The target was the THUMP domain of tRNA sulfurtransferase from Pseudomonas aeruginosa: REMIERLTCTPGIGHFLEVHEYPLGDFDDILAKCKAHFGDQLAGKTFAVRCKRAGKHAFTSMEVERYVGSGLRRECGAAGIDLKQPEVEVRMEIRLDRLFVIHRQ

The starting binder was a nanobody (VHH) of 118 residues: QVQLVESGGGLVQPGGSLRLSCAASGFTFRIYYLIWVRQAPGKGPEWIAYIRLFGAGTRDDSTKGRFTISRDNAKNTLYLQMTSLKPEDTALYYCARLNLRNAGIDYRGPGTQVTVSS

Predicted complex (target, then binder):
């Protein structure tokens, strides 16, 4: 499932955020979703995983970010993680029992 | 299939120590929070301690620091180190896995009995 959401981030520039909604699975499922959406973009690039979270869960945003970041770095040929100025931002939101993977189309 | 199997219970004198183990299989152990729960006869379940993925375990204050939770992800095993045991610690102790989505228990083991008596 996917939902396209339009955001205007700067005057004169429009771009689309593509939002893919899933039932929230375990961390291996979250990693698999992120690989599917970002894997091709990561080869040779620096990246950071950003997770916003709302709801009561048995994990923190940092734990998701560490697990997914480690997996993507290991499996997608990335140059490394750069939390300050990543070349690719792997964005997700977790709200209640739903996962939203967010990337620019 | 998820399995959790506890061991290490038994009869111990007041002031003694025990180390409980919980062997896990059928799931990716290292990505779940795990918890120890005890239930004494005629009483409701009591959370003892839970442990996160990457940090030190947390404790319920009910044991006043006498019980320490730990995990060994390479062995898929959860531990509860119990010290300064008292008769009121007598209970069935079981480990459980927390559901990621709601932080409730979704699987538990059958438990191991701890009896603290002279």
């Amino acid at each position: 499932r996917e939902m396209i959401e339009r955001l205007t981030c700067t005057p004169g520039i429009g771009h689309f955020l593509e939002v893919h909604e899933y039932p929230l699975g375990d961390f291996d499922d979250i990693l698999a979703k992120c690989k599917a959406h970002f894997g091709d973009q990561l080869a040779g690039k620096t990246f950071a995983v950003r997770c916003k979270r709302a709801g009561k869960h048995a994990f923190t945003s940092m734990e998701v970010e560490r697990y997914v970041g480690s997996g993507l770095r290991r499996e997608c040929g990335a140059a490394g993680i750069d939390l300050k100025q990543p070349e690719v931002e792997v964005r997700m939101e977790i709200r209640l029992d739903r996962l939203f993977v967010i990337h620019r189309q | 299939q998820v399995q959790l199997v506890e061991s290490g219970g038994g009869l111990v004198q007041p002031g003694g120590s025990l180390r409980l183990s919980c062997a896990a299989s059928g799931f990716t152990f290292r990505i779940y929070y795990l918890i120890w729960v005890r239930q004494a006869p005629g009483k409701g379940p009591e959370w003892i301690a839970y442990i996160r993925l990457f940090g030190a375990g947390t404790r319920d204050d009910s044991t006043k620091g006498r019980f320490t939770i730990s995990r060994d992800n390479a062995k898929n095993t959860l531990y509860l180190q119990m010290t300064s045991l008292k008769p009121e610690d007598t209970a069935l102790y079981y480990c459980a896995r927390l559901n990621l989505r709601n932080a409730g228990i979704d699987y538990r083991g059958p438990g191991t009995q701890v009896t603290v008596s002279s």

The site on the target combined helical residues (F27, D28, E63, R66 and Y67) with loop residues (L24 to D26, K56 to T60, L96 and D97). It thus offered aromatic rings, charged side chains and loop backbone to the nanobody's binding loops, CDR1, CDR2 and CDR3. Numbering here is sequential along each chain and follows no antibody scheme.

Every structure was computed, and every statement about binding is a prediction from a modelled interface, not a measurement. Each design was made from the best one so far, called the template, and compared with it.

## Design 1: R101->A

Due to R101->A in CDR3, the predicted interaction was greatly reinforced. The arginine had lain against target L24 and hydrogen-bonded to its backbone, whereas the alanine rested against target D97. A long, flexible, charged side chain is costly to immobilize and strip of water, and here that cost may have exceeded the value of its hydrogen bond. This design became the template.

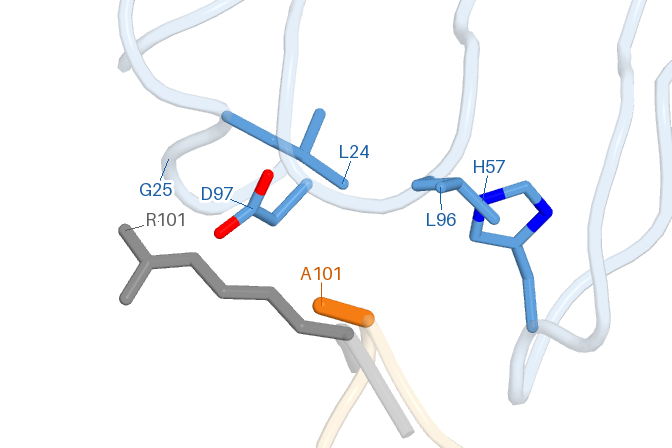
R101->A near target L24, H57, L96 and D97, with the old side chain in gray, the new one in orange and target residues in blue. Throughout, dashed lines are the polar contacts of just the one model drawn; only those that persist from model to model count as bonds in the text.

## Design 2: A103->V

Given A103->V in CDR3, predicted binding dropped steeply. The alanine had fitted against target K56 and A58, but with valine the binder could not be placed reliably. There may have been too little room beside this target loop for a branched side chain. The template kept A103.

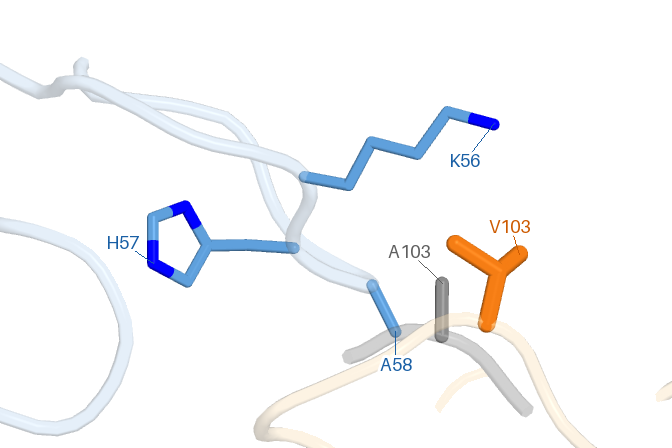
A103->V beside target K56, H57 and A58.

## Design 3: Y33->F and Y54 in place of F54

For Y33->F in CDR1 with F54->Y in CDR2, the call was that computed binding went up. In effect, one ring lost a hydroxyl and another gained one. Binder F33 still met target A58, F59 and E63, though without the hydrogen bond to E63. Binder Y54 stayed against target E63 and R66 and added a hydrogen bond to the backbone of Y67.

Elsewhere, binder I31 reached target D28, binder Y32 reached target D26, and binder R52 formed a salt bridge with target E63. Removing the hydroxyl may have freed E63 for the arginine, but neither substitution can be credited alone. Both were carried forward.

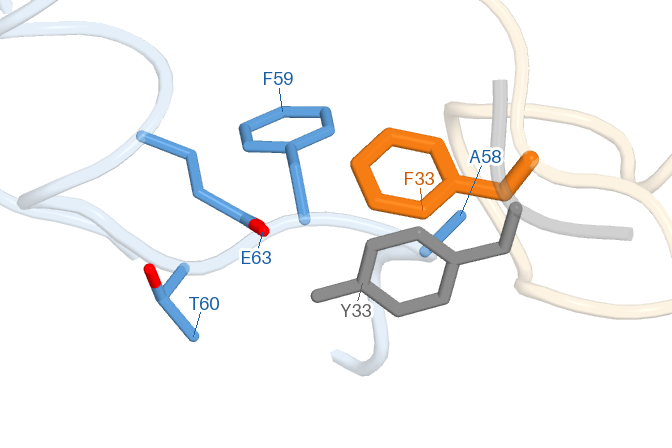
Y33->F with target A58, F59, T60 and E63.

## Design 4: R52->G

The reading on R52->G in CDR2 was a large predicted loss in affinity. Glycine removed the side chain that had paired with target E63, and no dependable model of the complex emerged. The salt bridge was plausibly important, although glycine may also have loosened the loop. R52 stayed.

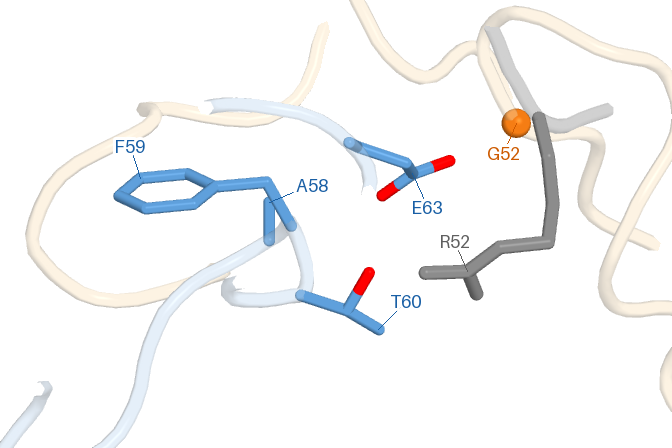
R52->G facing target A58, F59, T60 and E63.

## Design 5: L100->S

With L100->S in CDR3, the modelled interaction was badly undermined. Serine preserved the main-chain hydrogen bond with target A58 and contact with F59, but lost the leucine's contact with D26. A new contact between binder L53 and target Y67 did not compensate. The backbone bond apparently needed the support of a well-fitted nonpolar side chain, and leucine was retained.

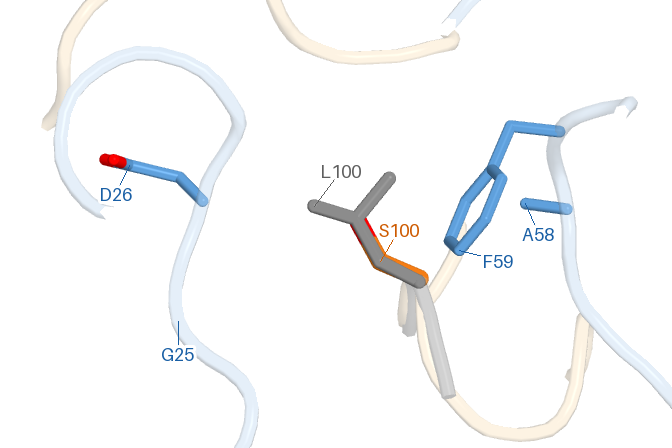
L100->S near target G25, D26, A58 and F59.

## Design 6: G55->E

Given G55->E in CDR2, predicted binding rose. Neither residue made a lasting contact with the target, so direct contacts did not explain the gain. Elsewhere, binder F33 and L100 now touched target F27, and binder L53 touched target Y67. Replacing a flexible glycine may have steadied CDR2 and settled the binder against these rings. This design became the template.

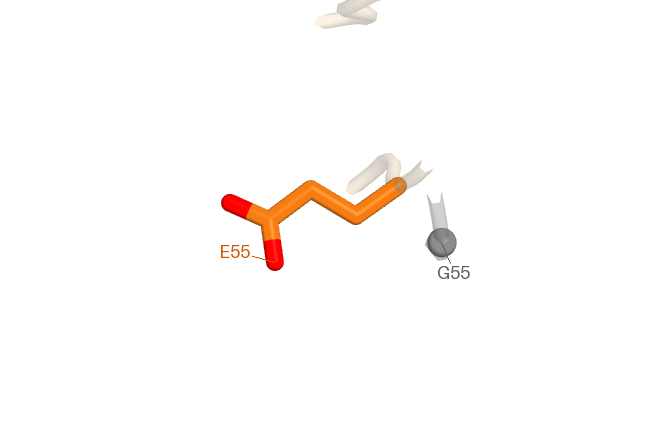
G55->E, with no target residue close enough to be drawn.

## Design 7: L100->F

The call for L100->F was that computed binding went sharply down. Phenylalanine maintained the backbone bond with target A58 and the contacts with D26 and F59, but no longer met F27. Taken with the serine result, this suggested that the position depended on leucine's particular size and shape, beyond simple hydrophobicity. The template was unchanged.

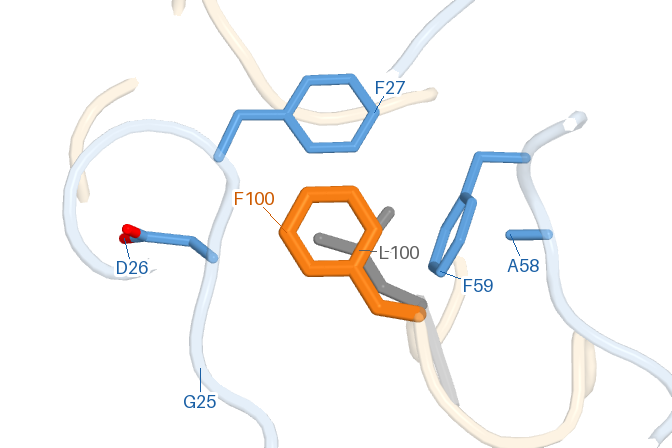
L100->F among target D26, F27, A58 and F59.

## Design 8: L53->V

For L53->V in CDR2, the prediction was a heavy loss in affinity. Leucine had nestled against target F27 and Y67, which the shorter valine only grazed. Binder I31 also lost target D28, and binder F33 lost target F27 and F59. Shortening one side chain thus seemed to unsettle the packing of a neighbouring loop. L53 was kept.

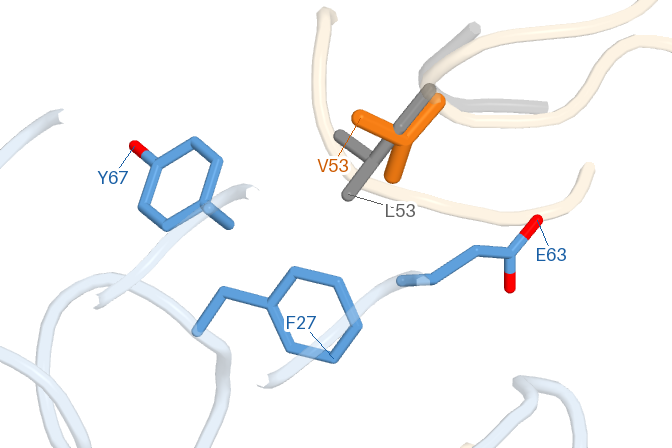
L53->V beside target F27, E63 and Y67.

## Design 9: R52->Y and Y54->W

Due to R52->Y and Y54->W in CDR2, the predicted interaction was severely weakened. In the template, R52 had made its salt bridge with target E63 and a hydrogen bond to the backbone of A58. Binder Y54 had lain along target E63 and R66 and bonded to the backbone of Y67. The variant had no trustworthy placement, so its contacts were unknown, and the two effects could not be separated. Neither substitution was kept.

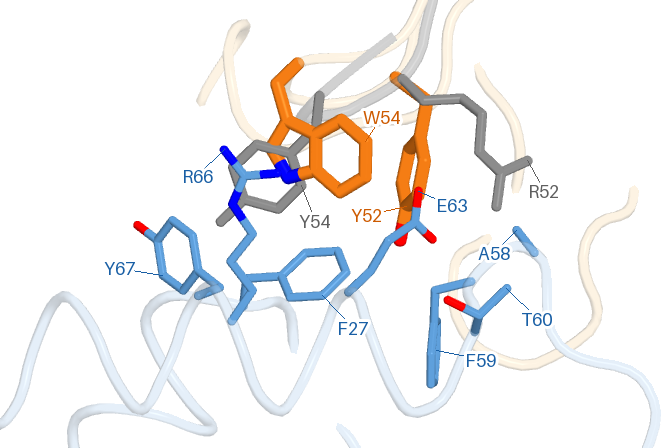
R52->Y and Y54->W laid onto the template's pose, near target A58, E63, R66 and Y67.

## Design 10: T28->R and N102->P

Given T28->R in CDR1 and N102->P in CDR3, modelled binding fell a long way. Binder T28 had only brushed target D28, and the new arginine formed a salt bridge with it, while binder Y32 gained a hydrogen bond to target D26. However, binder R30 lost its own salt bridge with D28 and its hydrogen bond to target Y67, and binder F33 lost target E63.

The new arginine may simply have displaced a better-placed one. Proline, like the asparagine before it, hardly met target K56, but it could have distorted CDR3, so the cause remained open. Both were discarded.

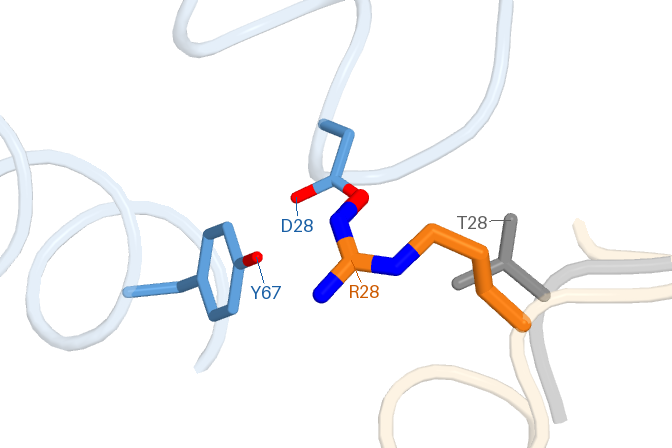
T28->R with target D28 and Y67.

## Design 11: L53->W

For L53->W, the call was that predicted binding was far down. Leucine had sat against target F27 and Y67, and tryptophan left the binder's position uncertain. If valine was too short for this spot, tryptophan was probably too bulky. The template stood.

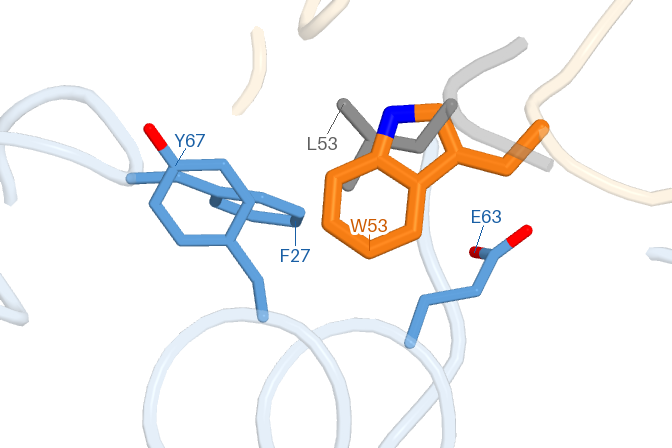
L53->W near target F27, E63 and Y67.

## Design 12: R52->Y

The reading on R52->Y alone was a large loss in expected affinity. Tyrosine lacks the positive charge with which arginine had engaged target E63, and without a reliable bound model, the fate of the hydrogen bond to target A58 was unknown. This substitution could have accounted for the loss in design 9, leaving the effect of Y54->W unresolved. R52 remained.

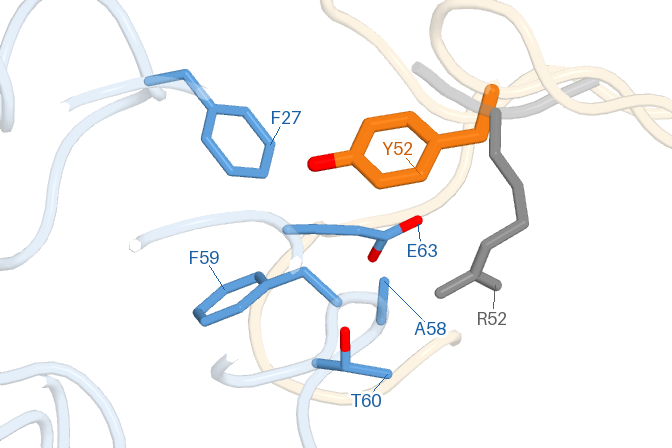
R52->Y laid onto the template's pose, with target F27, A58, F59 and E63.

## Design 13: R30->Y and A101->V

With R30->Y in CDR1 and A101->V in CDR3, the computed interaction was undermined, though less severely than in the preceding design. Tyrosine only skimmed target D28 and Y67, where arginine had made a salt bridge and a hydrogen bond. Valine touched target D97 as alanine had. The contacts pointed to position 30 as the likelier cause, without clearing the valine. Neither was carried forward.

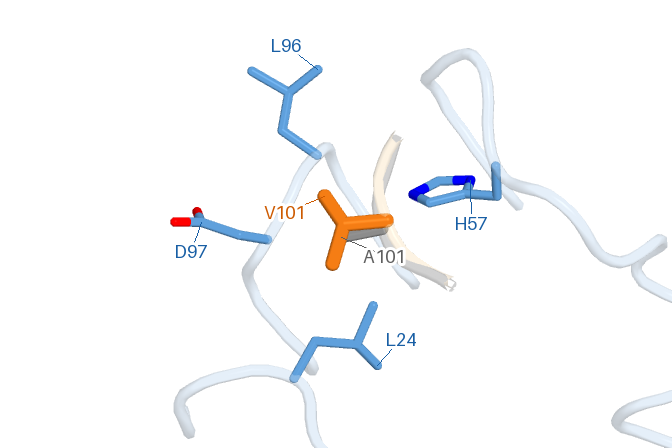
A101->V near target L24, H57, L96 and D97.

## Design 14: L98->T and A103->D

Given L98->T and A103->D in CDR3, predicted binding dropped sharply. Both original side chains had leaned on target A58, and the variant could not be positioned with any certainty. Polar groups give up favorable contact with water when pressed against a methyl group, which may explain the result, although either substitution could have dominated. The template was retained.

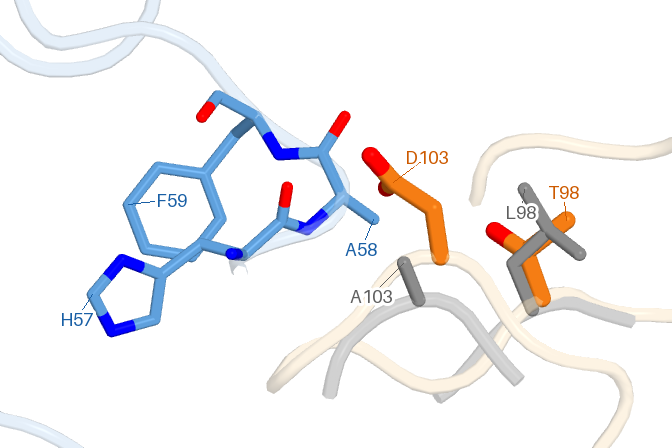
L98->T and A103->D laid onto the template's pose, beside target H57, A58 and F59.

## Design 15: L53->M and N102->E

The call for L53->M in CDR2 with N102->E in CDR3 was that modelled binding went steeply down. Binder L53 had contacted target F27 and Y67, while N102 had lain at the fringe, by target K56. Methionine is usually a mild replacement for leucine, and glutamate can pair with lynine, yet no convincing complex resulted. The contacts offered no explanation, and both substitutions were dropped.

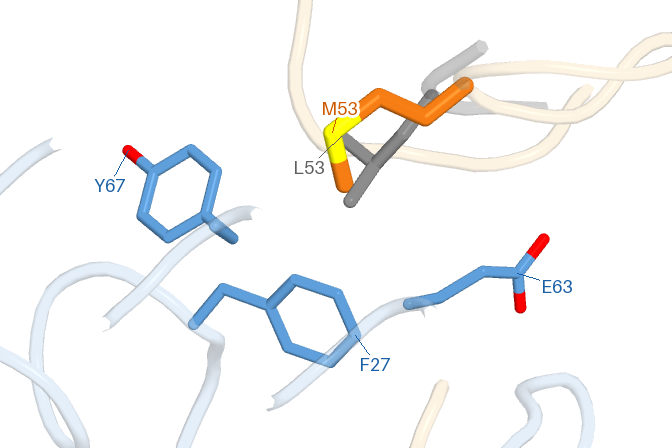
L53->M with target F27, E63 and Y67.

## Design 16: I31->E

For I31->E in CDR1, the prediction was a major loss in affinity. Isoleucine had been tucked against target D26, F27, D28 and Y67, and the glutamate variant found no well-defined placement. A negative charge was probably unwelcome among aspartates and aromatic rings. I31 stayed.

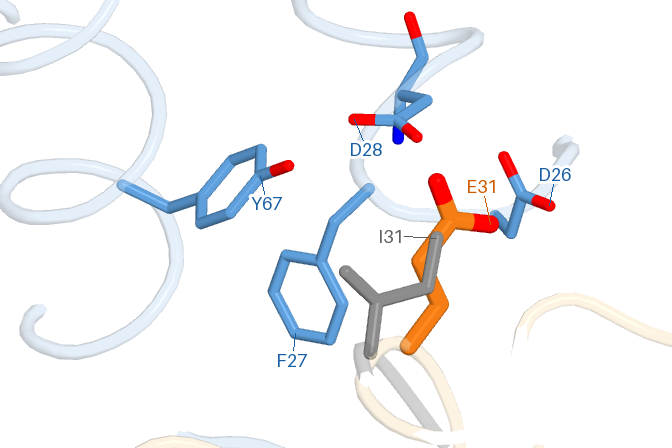
I31->E laid onto the template's pose, among target D26, F27, D28 and Y67.

## Design 17: R52->H and L53->W

Due to R52->H and L53->W, the predicted interaction was greatly weakened. The original pair had linked CDR2 to target A58, E63, F27 and Y67, whereas the variant's arrangement was unresolved. Histidine is short and mostly uncharged, making it an unlikely stand-in for arginine, but L53->W had already produced a large loss alone. The template did not change.

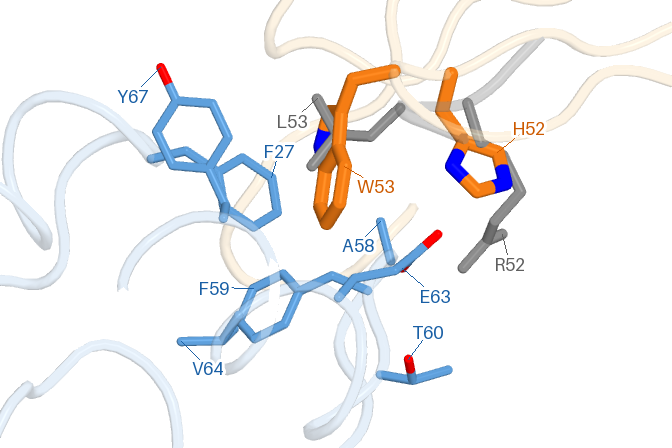
R52->H and L53->W laid onto the template's pose, near target F27, A58, E63 and Y67.

## Design 18: L98->N

The reading on L98->N in CDR3 was a large drop in computed affinity. Asparagine scarcely reached target A58, on which leucine had rested, and binder A103 shifted its contact from A58 to target H57. In line with design 14, this suggested that A58 was best covered by nonpolar side chains. L98 was kept.

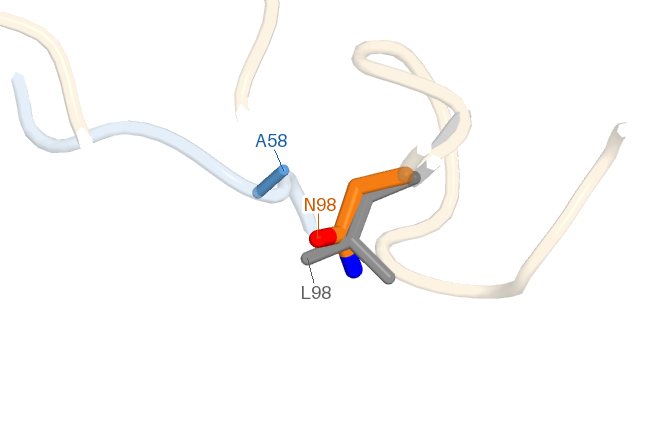
L98->N beside target A58.

## The final design and what the target favored

The best design overall was design 6: QVQLVESGGGLVQPGGSLRLSCAASGFTFRIYFLIWVRQAPGKGPEWIAYIRLYEAGTRDDSTKGRFTISRDNAKNTLYLQMTSLKPEDTALYYCARLNLANAGIDYRGPGTQVTVSS

It carried R101->A, Y33->F, F54->Y and G55->E. Its interface was modelled with confidence, and its predicted binding was far better than that of the starting nanobody.

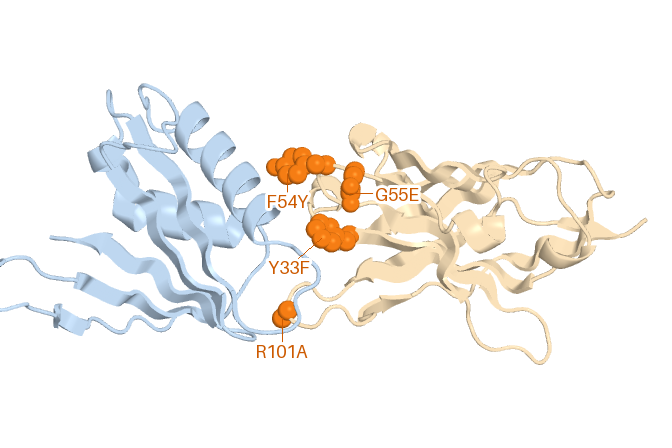
The whole final complex, with the target in pale blue, the binder in pale orange and the side chains that differ from the start as orange spheres.

The predictions favored a closely fitted nonpolar core, with binder I31, F33, L53 and L100 gathered around target F27 and extending to F59 and Y67. Leucine outperformed both smaller and larger residues at binder positions 53 and 100. Target A58 was best served by leucine at 98 and alanine at 103, alongside the backbone hydrogen bond from L100.

Around that core, they favored arginines facing the target's acids: binder R52 at E63 and, on less direct evidence, binder R30 at D28. They also preferred alanine to arginine at 101, glutamate to glycine at the non-contacting position 55, and F33 and Y54 as a pair.

The changes to avoid, by these predictions, were polar or acidic side chains at binder positions 31, 98 and 100, added bulk at 53, 100 and 103, a shorter side chain at 53, and loss of the arginine at 52.